# Substitutions in a nanobody designed against MoaD

The binder covers a patch of the molybdenum cofactor biosynthesis protein MoaD, here from unclassified Gammaproteobacteria. The patch spans strands bearing aromatic and aliphatic side chains, an acidic loop, nearby helical residues and the C-terminal tail. The binder is a 119-residue nanobody (VHH). All structures, and all judgments of whether binding rises, falls or holds, are computed rather than measured.

Target sequence: MSTVTVWIPPALRGFVDGAHEMKVEASDVSSALAAVGRDHAGFLNRVLAPDGTLRPLVNIYVDEDNIRELQGLETPLADGRSVAIIPAIAGG

Starting binder sequence: QVQLAETGGGLVQPGGARTLSCAASESIDRFFVMGWYRQAPGKPRELVAEIKSSGRAYYGDSLKGRFTISRDNAANTVNLQMNNLAPEDTALYYCNAILRYRDSASNYWGQGTQVTVSS

Folding the sequences together gives this model.
């Protein structure tokens, strides 16, 4: 188990009671998302598809690395890592 | 506010090459990441490549080393070199930039430039 910080983008803050970031205990990206979603069921629906995969236009960065170039949702997390959730939302 | 302008699209024969360029209205060093997405007719938009200010790049799995993304700070552009093009690469290519400032992240998109690969 590692203590990591999950940064919540403004578009998703309504699903996490307005939190801008959350410190969670997690060993990988999927468990970090589950920890954030434990008390915030709507959060996971915005990040994961119904089959549990990462939605195509949602990018997640561990520090500065896109998890798609790592092990995806199974990317392991060390203590003090930052996990940023950044949707590639089409602008207006 | 931020404006992105793509150039370099057009018709190309299979096996050909193209360089797409994305000019930004602000310094490209200000963005957390810039990248290229593409959307073929009837398909969802997909990430092609992205590049950080550090120069680190990610490429979508289907590109197989045929594409190279790069930064040109003198021209203030992010470029996508596409080699050995095939009909499945036909798509509207969009430049994307993410600006992270303080505690926010804003998406910016260009209008897109069409690349059509046909025999």
């Amino acid at each position: 188990m590692s203590t990591v910080t999950v940064w919540i983008p403004p578009a998703l803050r309504g699903f996490v009671d307005g939190a801008h970031e959350m410190k969670v205990e997690a060993s990988d990206v999927s468990s970090a998302l589950a920890a954030v979603g434990r008390d915030h069921a709507g959060f996971l629906n915005r990040v994961l598809a119904p089959d549990g995969t990462l939605r195509p236009l949602v990018n997640i960065y561990v520090d500065e690395d896109n998890i798609r170039e790592l092990q995806g949702l199974e990317t392991p997390l060390a203590d003090g890592r930052s996990v940023a959730i950044i949707p590639a939302i089409a602008g207006g | 506010q931020v404006q992105l302008a793509e150039t370099g699209g057009g018709l190309v024969q299979p096996g050909g090459a193209r360089t797409l360029s994305c000019a930004a209205s602000e310094s490209i060093d200000r963005f957390f990441v810039m990248g290229w997405y593409r959307q073929a007719p009837g398909k969802p938009r997909e990430l092609v490549a992205e590049i950080k200010s550090s120069g680190r790049a990610y490429y979508g799995d289907s590109l197989k080393g045929r594409f190279t993304i790069s930064r040109d700070n003198a021209a203030n552009t992010v470029n996508l070199q596409m080699n050995n093009l095939a009909p499945e690469d036909t798509a509207l290519y969009y430049c994307n930039a993410i600006l992270r400032y303080r505690d926010s992240a804003s998406n910016y998109w260009g209008q897109g430039t069409q690349v059509t690969v046909s025999s």

Numbering is sequential along each chain and follows no antibody scheme. Every substitution is in the binder, and each mutant is built on and compared with the running best, initially the starting design.

## Arg100Tyr

Arg100 in CDR3 lies against the target's Trp7. The predicted result of Arg100Tyr is a loss of binding relative to the running best. The mutant has no reliable pose, so its contacts cannot be read. A rigid ring may fit here less well than arginine's flexible, charged chain. The substitution is dropped.

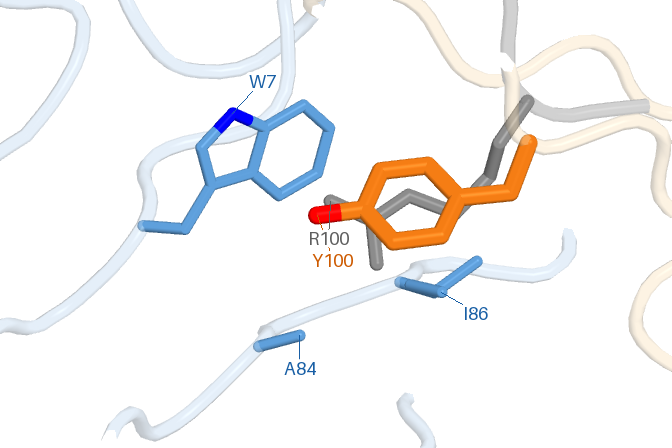
Arg100Tyr beside Trp7, Ala84 and Ile86, with the old side chain gray, the new one orange and target residues blue. Dashes in these pictures mark polar contacts in a single prediction; the text goes by what most predictions agree on, which may be fewer bonds.

## Glu50Pro and Arg56Met

In CDR2, Glu50 hydrogen-bonds to the target's Tyr61 and Asn66, and Arg56 forms a salt bridge with its Asp65. Per the model, Glu50Pro with Arg56Met probably impairs recognition severely. No dependable pose emerges. Neither new side chain can reproduce those polar bonds, and proline may distort the backbone, but their effects cannot be separated. Both are dropped.

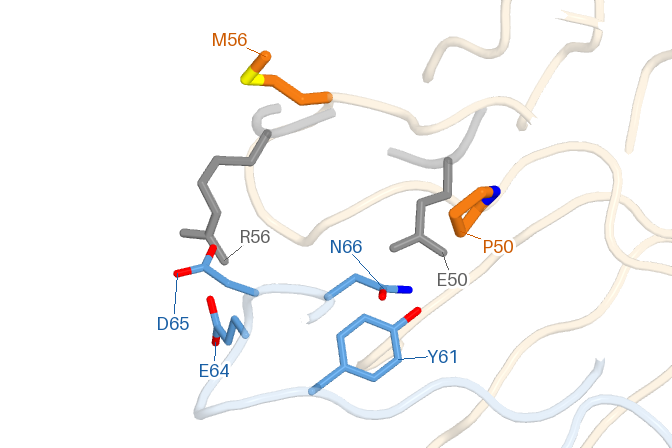
Glu50Pro and Arg56Met with target Tyr61, Glu64, Asp65 and Asn66.

## Lys52Asn

Lys52 in CDR2 rests against the target's Glu64. With Lys52Asn, the predicted interaction is reinforced. Asn52 hydrogen-bonds to the Glu64 backbone and to Asp65. The binder's Ser53 and Ser54 gain hydrogen bonds to Glu64, and its Val33 meets Tyr61, although its Asp103 loses a hydrogen bond to Trp7 and a salt bridge with Arg13. A short amide seems to fit the acidic loop better than a long cation. This mutant becomes the running best.

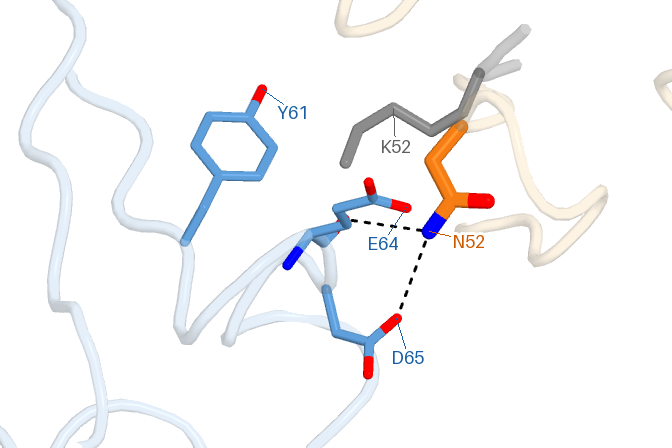
Lys52Asn with target Tyr61, Glu64 and Asp65.

## Ala57Ser

Ala57 in CDR2 only grazes the target's Glu69. The computed binding call for Ala57Ser is no change. Serine is just as marginal a contact, so its hydroxyl apparently finds no useful partner. The binder's Trp109 also loses touch with Gly91 in the target's tail. Alanine stays.

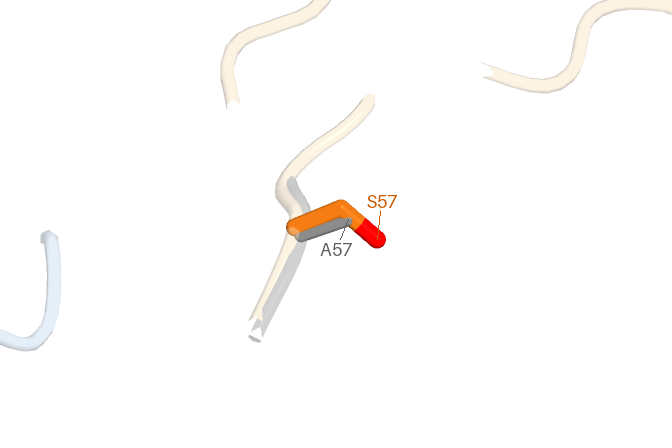
Ala57Ser, with no target residue near enough to draw.

## Ser106Tyr

Ser106 in CDR3 has no persistent contact with the target. Predicted affinity after Ser106Tyr stands above that of the running best. Tyrosine makes no lasting contact either, while the binder's Arg102 loses a backbone hydrogen bond to Trp7 and its Trp109 leaves Gly91. The contacts do not explain the gain, though an effect on CDR3 shape is possible. Tyr106 is carried forward.

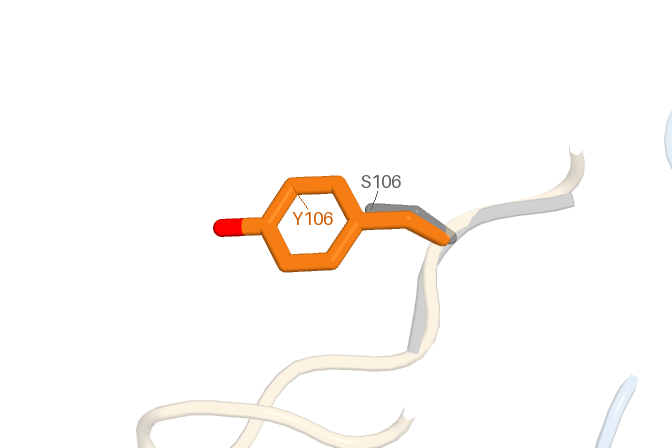
Ser106Tyr, with no target residue close enough to show.

## Arg100Val

In the running best, Arg100 lightly brushes the target's Trp7, Ala84 and Ile86. For Arg100Val, the modelled result is a large loss of binding. Valine keeps no steady contact. Since tyrosine also fares poorly, arginine's reach, flexibility or charge may matter more than its light contacts suggest. Arginine stays.

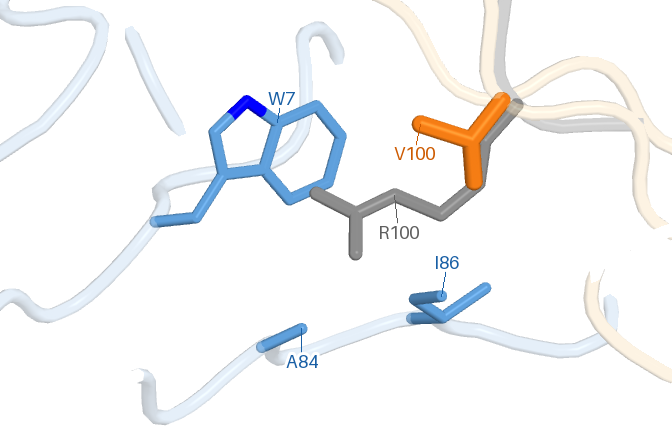
Arg100Val with target Trp7, Ala84 and Ile86.

## Phe32Leu and Ser53Thr

Phe32 in CDR1 sits against the target's Tyr61, Glu64 and Ile86, and Ser53 in CDR2 hydrogen-bonds to Glu64. Per the model, Phe32Leu with Ser53Thr probably weakens recognition greatly. Leu32 keeps Tyr61 and Glu64 but misses Ile86, and Thr53 merely skims Glu64. Either the lost nonpolar contact or the lost hydrogen bond could be responsible. Neither substitution is kept.

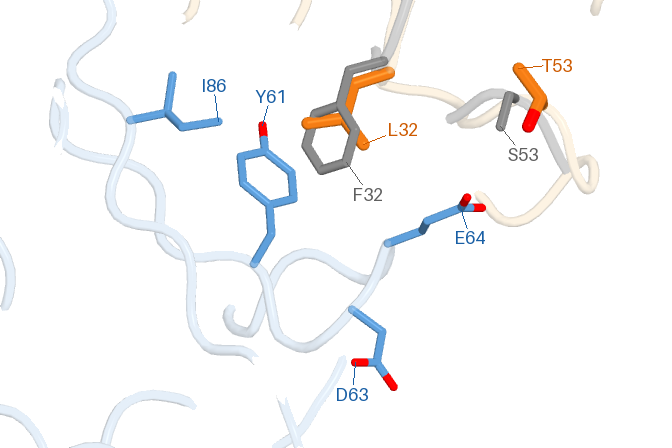
Phe32Leu and Ser53Thr with target Tyr61, Asp63, Glu64 and Ile86.

## Ser54Ala

Ser54 in CDR2 makes only slight contact with the target's Glu64 at this stage. With Ser54Ala, the predicted interaction is essentially undisturbed. Alanine also grazes Glu64, and the binder's Arg56 gains a salt bridge to that glutamate. The hydroxyl appears dispensable, but the running best is unchanged.

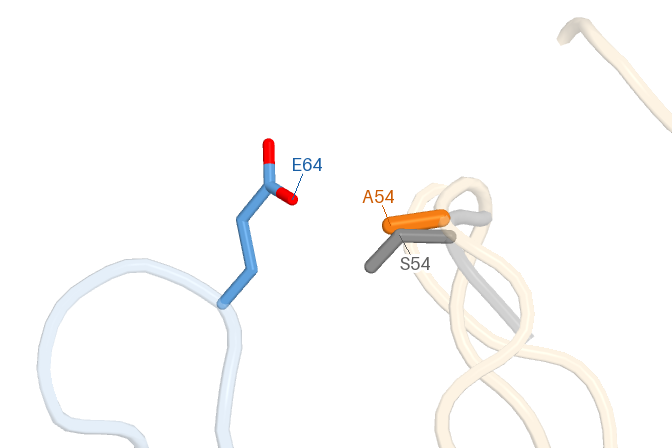
Ser54Ala beside target Glu64.

## Ser53Asp and Asp103Phe

Ser53 hydrogen-bonds to the target's Glu64. Asp103 in CDR3 hydrogen-bonds to the target's Trp7 and His20, and again holds Arg13 by a salt bridge as well as a backbone hydrogen bond. The computed call for Ser53Asp with Asp103Phe is a heavy loss of binding. The model cannot place this mutant with confidence. Asp53 may repel Glu64, and Phe103 cannot make aspartate's side-chain bonds, so either could contribute. Both are discarded.

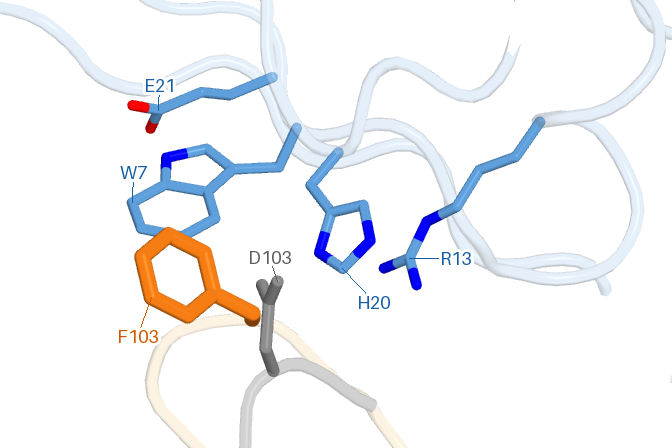
Asp103Phe with target Trp7, Arg13, His20 and Glu21.

## Glu50Met

Glu50 both lies against and hydrogen-bonds to the target's Tyr61 and Asn66. Predicted affinity after Glu50Met stands far below that of the running best. Methionine retains only an unbonded contact with Asn66, and the binder's Asn52 and Arg56 loosen their hold on Asp65. Methionine is similar in size to glutamate, so the loss likely reflects the missing carboxylate, consistent with the earlier pair containing proline. Glutamate stays.

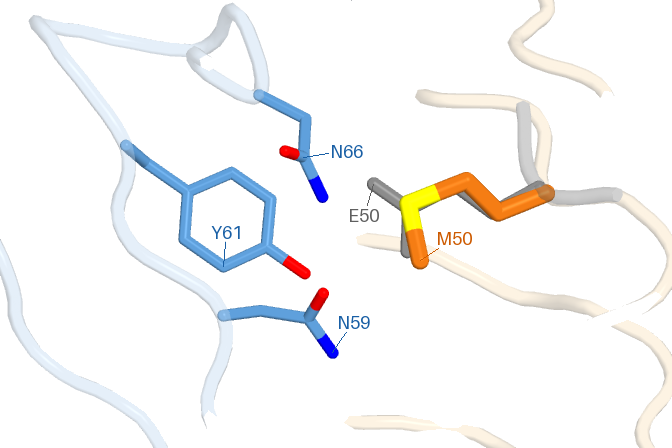
Glu50Met with target Asn59, Tyr61 and Asn66.

## Tyr59Asp

Tyr59 in CDR2 is in marginal contact with the target's Glu69. For Tyr59Asp, the predicted result is a gain in binding over the running best. Aspartate has no regular contact with the target, and the interface offers no clear explanation. Asp59 is carried forward.

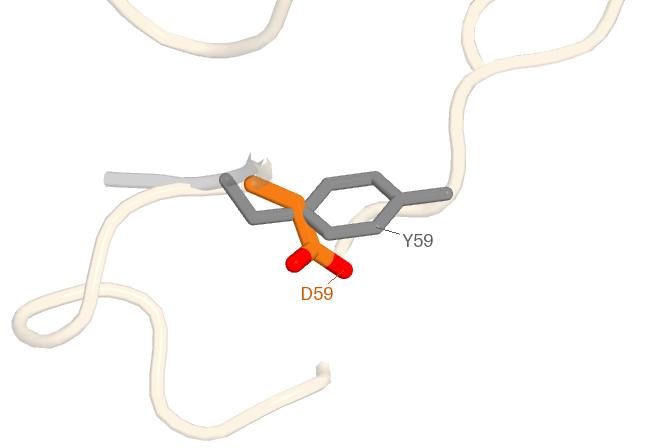
Tyr59Asp, with no target residue within drawing range.

## Ser54Arg

Ser54 now hydrogen-bonds to the target's Glu64. Per the model, Ser54Arg probably leaves recognition intact. Arg54 forms a salt bridge with Glu64, while the binder's Arg56 no longer lies against Asp65. Exchanging one polar bond for another may yield little, and alanine's similar result suggests a permissive position. Arginine is not adopted.

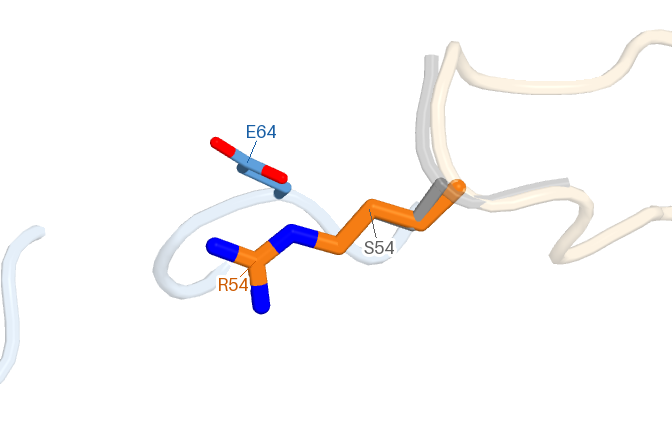
Ser54Arg beside target Glu64.

## Tyr58His and Asp103Asn

Tyr58 in CDR2 rests on the target's helical Arg68 and Glu69, while Asp103 bonds with Trp7, Arg13 and His20. With Tyr58His and Asp103Asn, the predicted interaction is undermined. His58 keeps both neighbors and adds a hydrogen bond to Glu69. Asn103 keeps the hydrogen bonds but, being neutral, loses the Arg13 salt bridge. The binder's Arg56 and Arg100 also ease away from Asp65 and Trp7, respectively. The smaller ring or the missing charge could be the cause, and both substitutions are dropped.

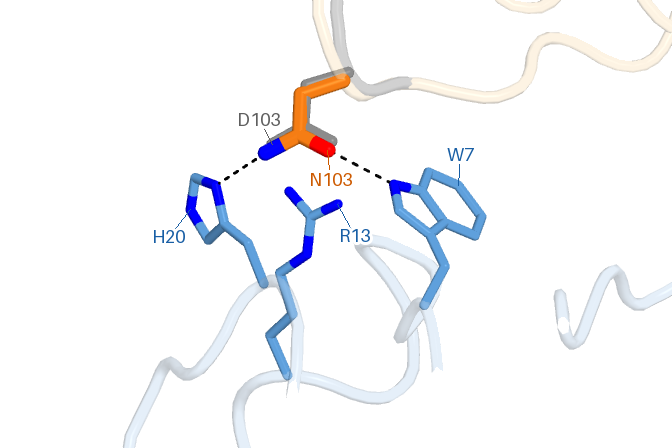
Asp103Asn with target Trp7, Arg13 and His20.

## Ala105Met

Ala105 in CDR3 nestles against the target's Trp7 and Ile86. The modelled binding call for Ala105Met is a large loss. Methionine touches the same residues, but the binder's Arg100 loses contact with both. Contacts shift elsewhere too, with Ser53 replacing Ser54 as a hydrogen-bond partner of the target's Glu64. The longer side chain probably crowds a space suited to a methyl group. Alanine stays.

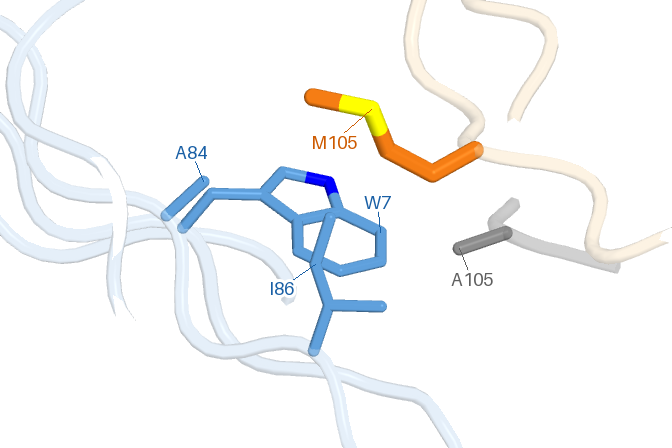
Ala105Met with target Trp7, Ala84 and Ile86.

## Ser54Ala and Ile98Val

Ser54 hydrogen-bonds to the target's Glu64, and Ile98 in CDR3 leans on its Ile86. Predicted affinity after Ser54Ala with Ile98Val stands above that of the running best. Val98 keeps the Ile86 contact, Ala54 only brushes Glu64, and the binder's Arg56 again gains a salt bridge with Glu64. Ser54Ala alone is neutral on an earlier background, which hints that the smaller valine fits better, but Ile98Val is not tested alone. Both are carried forward.

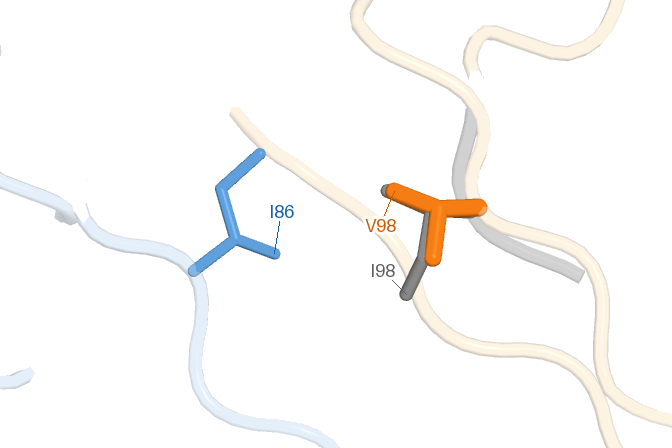
Ile98Val beside target Ile86.

## Ser104Leu

Ser104 in CDR3 skims the target's Trp7 and Pro10. The computed result for Ser104Leu is parity with the running best. Leucine settles against Pro10, but the binder's Arg100 and Asp103 lose contacts with Trp7, and its Ala105 leaves Ile86. The new nonpolar contact may simply offset those losses. Serine stays.

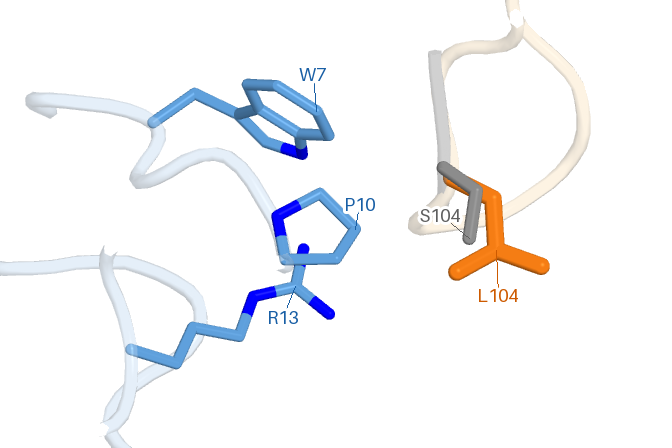
Ser104Leu with target Trp7, Pro10 and Arg13.

## Ala54Val and Tyr58Asp

Ala54 grazes the target's Glu64, and Tyr58 covers its Arg68 and Glu69. Per the model, Ala54Val with Tyr58Asp probably impairs recognition. Val54 has no lasting contact, while Asp58 leaves Arg68 and brings a negative charge close to Glu69. The binder's Val33 loses Tyr61, and its Arg56 loses the Glu64 salt bridge and its snug fit with Asp65. Charge repulsion and loss of the ring are plausible causes, though valine may contribute. Both are discarded.

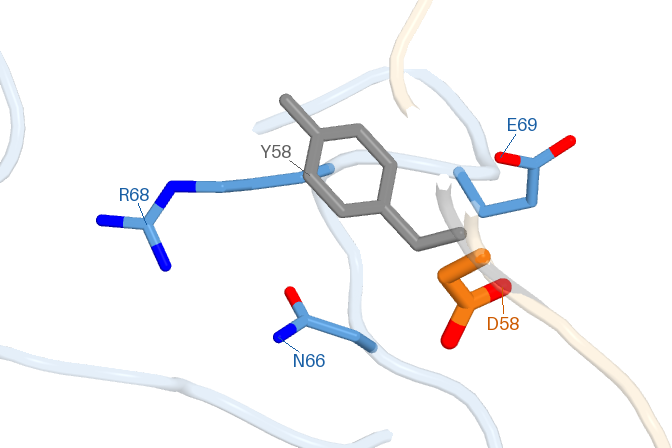
Tyr58Asp with target Asn66, Arg68 and Glu69.

## Asp103Glu

Asp103 hydrogen-bonds to the target's Trp7, Arg13 and His20 and pairs its charge with Arg13. With Asp103Glu, the predicted interaction holds at about the same level. Glutamate keeps the His20 contacts and the backbone bond to Arg13, but loses the salt bridge and the Trp7 hydrogen bond. The binder's Arg100 also leaves Trp7. Those particular contacts therefore seem dispensable when an acidic side chain remains. Aspartate is retained.

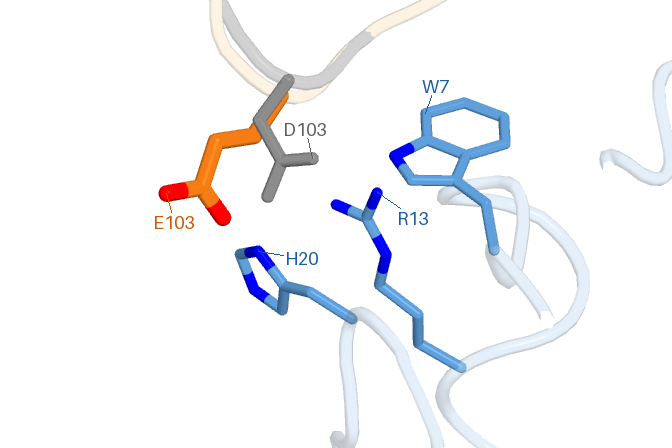
Asp103Glu with target Trp7, Arg13 and His20.

## The final design

The best design overall carries Lys52Asn, Ser54Ala, Tyr59Asp, Ile98Val and Ser106Tyr. It is predicted to bind far better than the start, with a confidently modelled interface.

Final binder sequence: QVQLAETGGGLVQPGGARTLSCAASESIDRFFVMGWYRQAPGKPRELVAEINSAGRAYDGDSLKGRFTISRDNAANTVNLQMNNLAPEDTALYYCNAVLRYRDSAYNYWGQGTQVTVSS

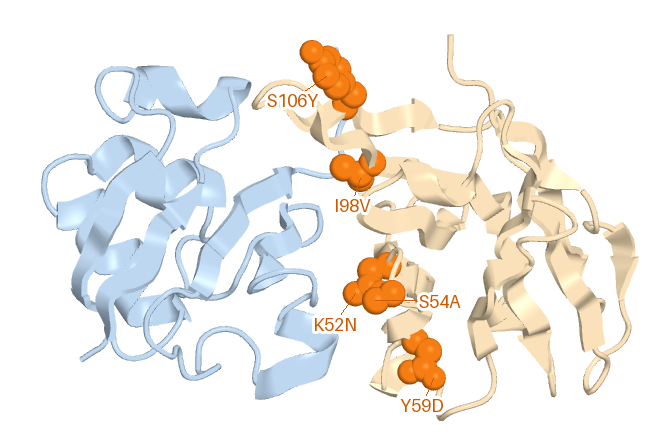
The whole final complex, with the target pale blue, the binder pale orange and side chains that differ from the start as orange spheres.

## What MoaD wants from a binder

Around the target's Tyr61 and acidic loop, the predictions favor well-placed polar groups: Glu50 bonding to Tyr61 and Asn66, and the short Asn52 bonding to Glu64 and Asp65. Arg56 supplies a complementary charge, though it is never changed alone.

On the target's Trp7 and Ile86, the predictions favor a long Arg100 beside a small Ala105, with Val98 and Phe32 providing nonpolar contact. Position 103 accepts either acidic residue near Arg13 and His20, and Tyr58 covers Arg68 and Glu69. Support for the side chains at 32, 58 and 98 comes only from paired substitutions. The binder's Tyr37, Asn107 and Trp109 meet the target's Ala88 and its surroundings, but are untested.

Positions 54, 57 and 104 tolerate the single substitutions tried, while Asp59 and Tyr106 are favored for reasons the contacts do not reveal. The predictions argue against removing the carboxylate at 50, putting tyrosine or valine at 100, or adding bulk at 105. More tentatively, they disfavor acidic side chains at 53 and 58, next to the target's own glutamates.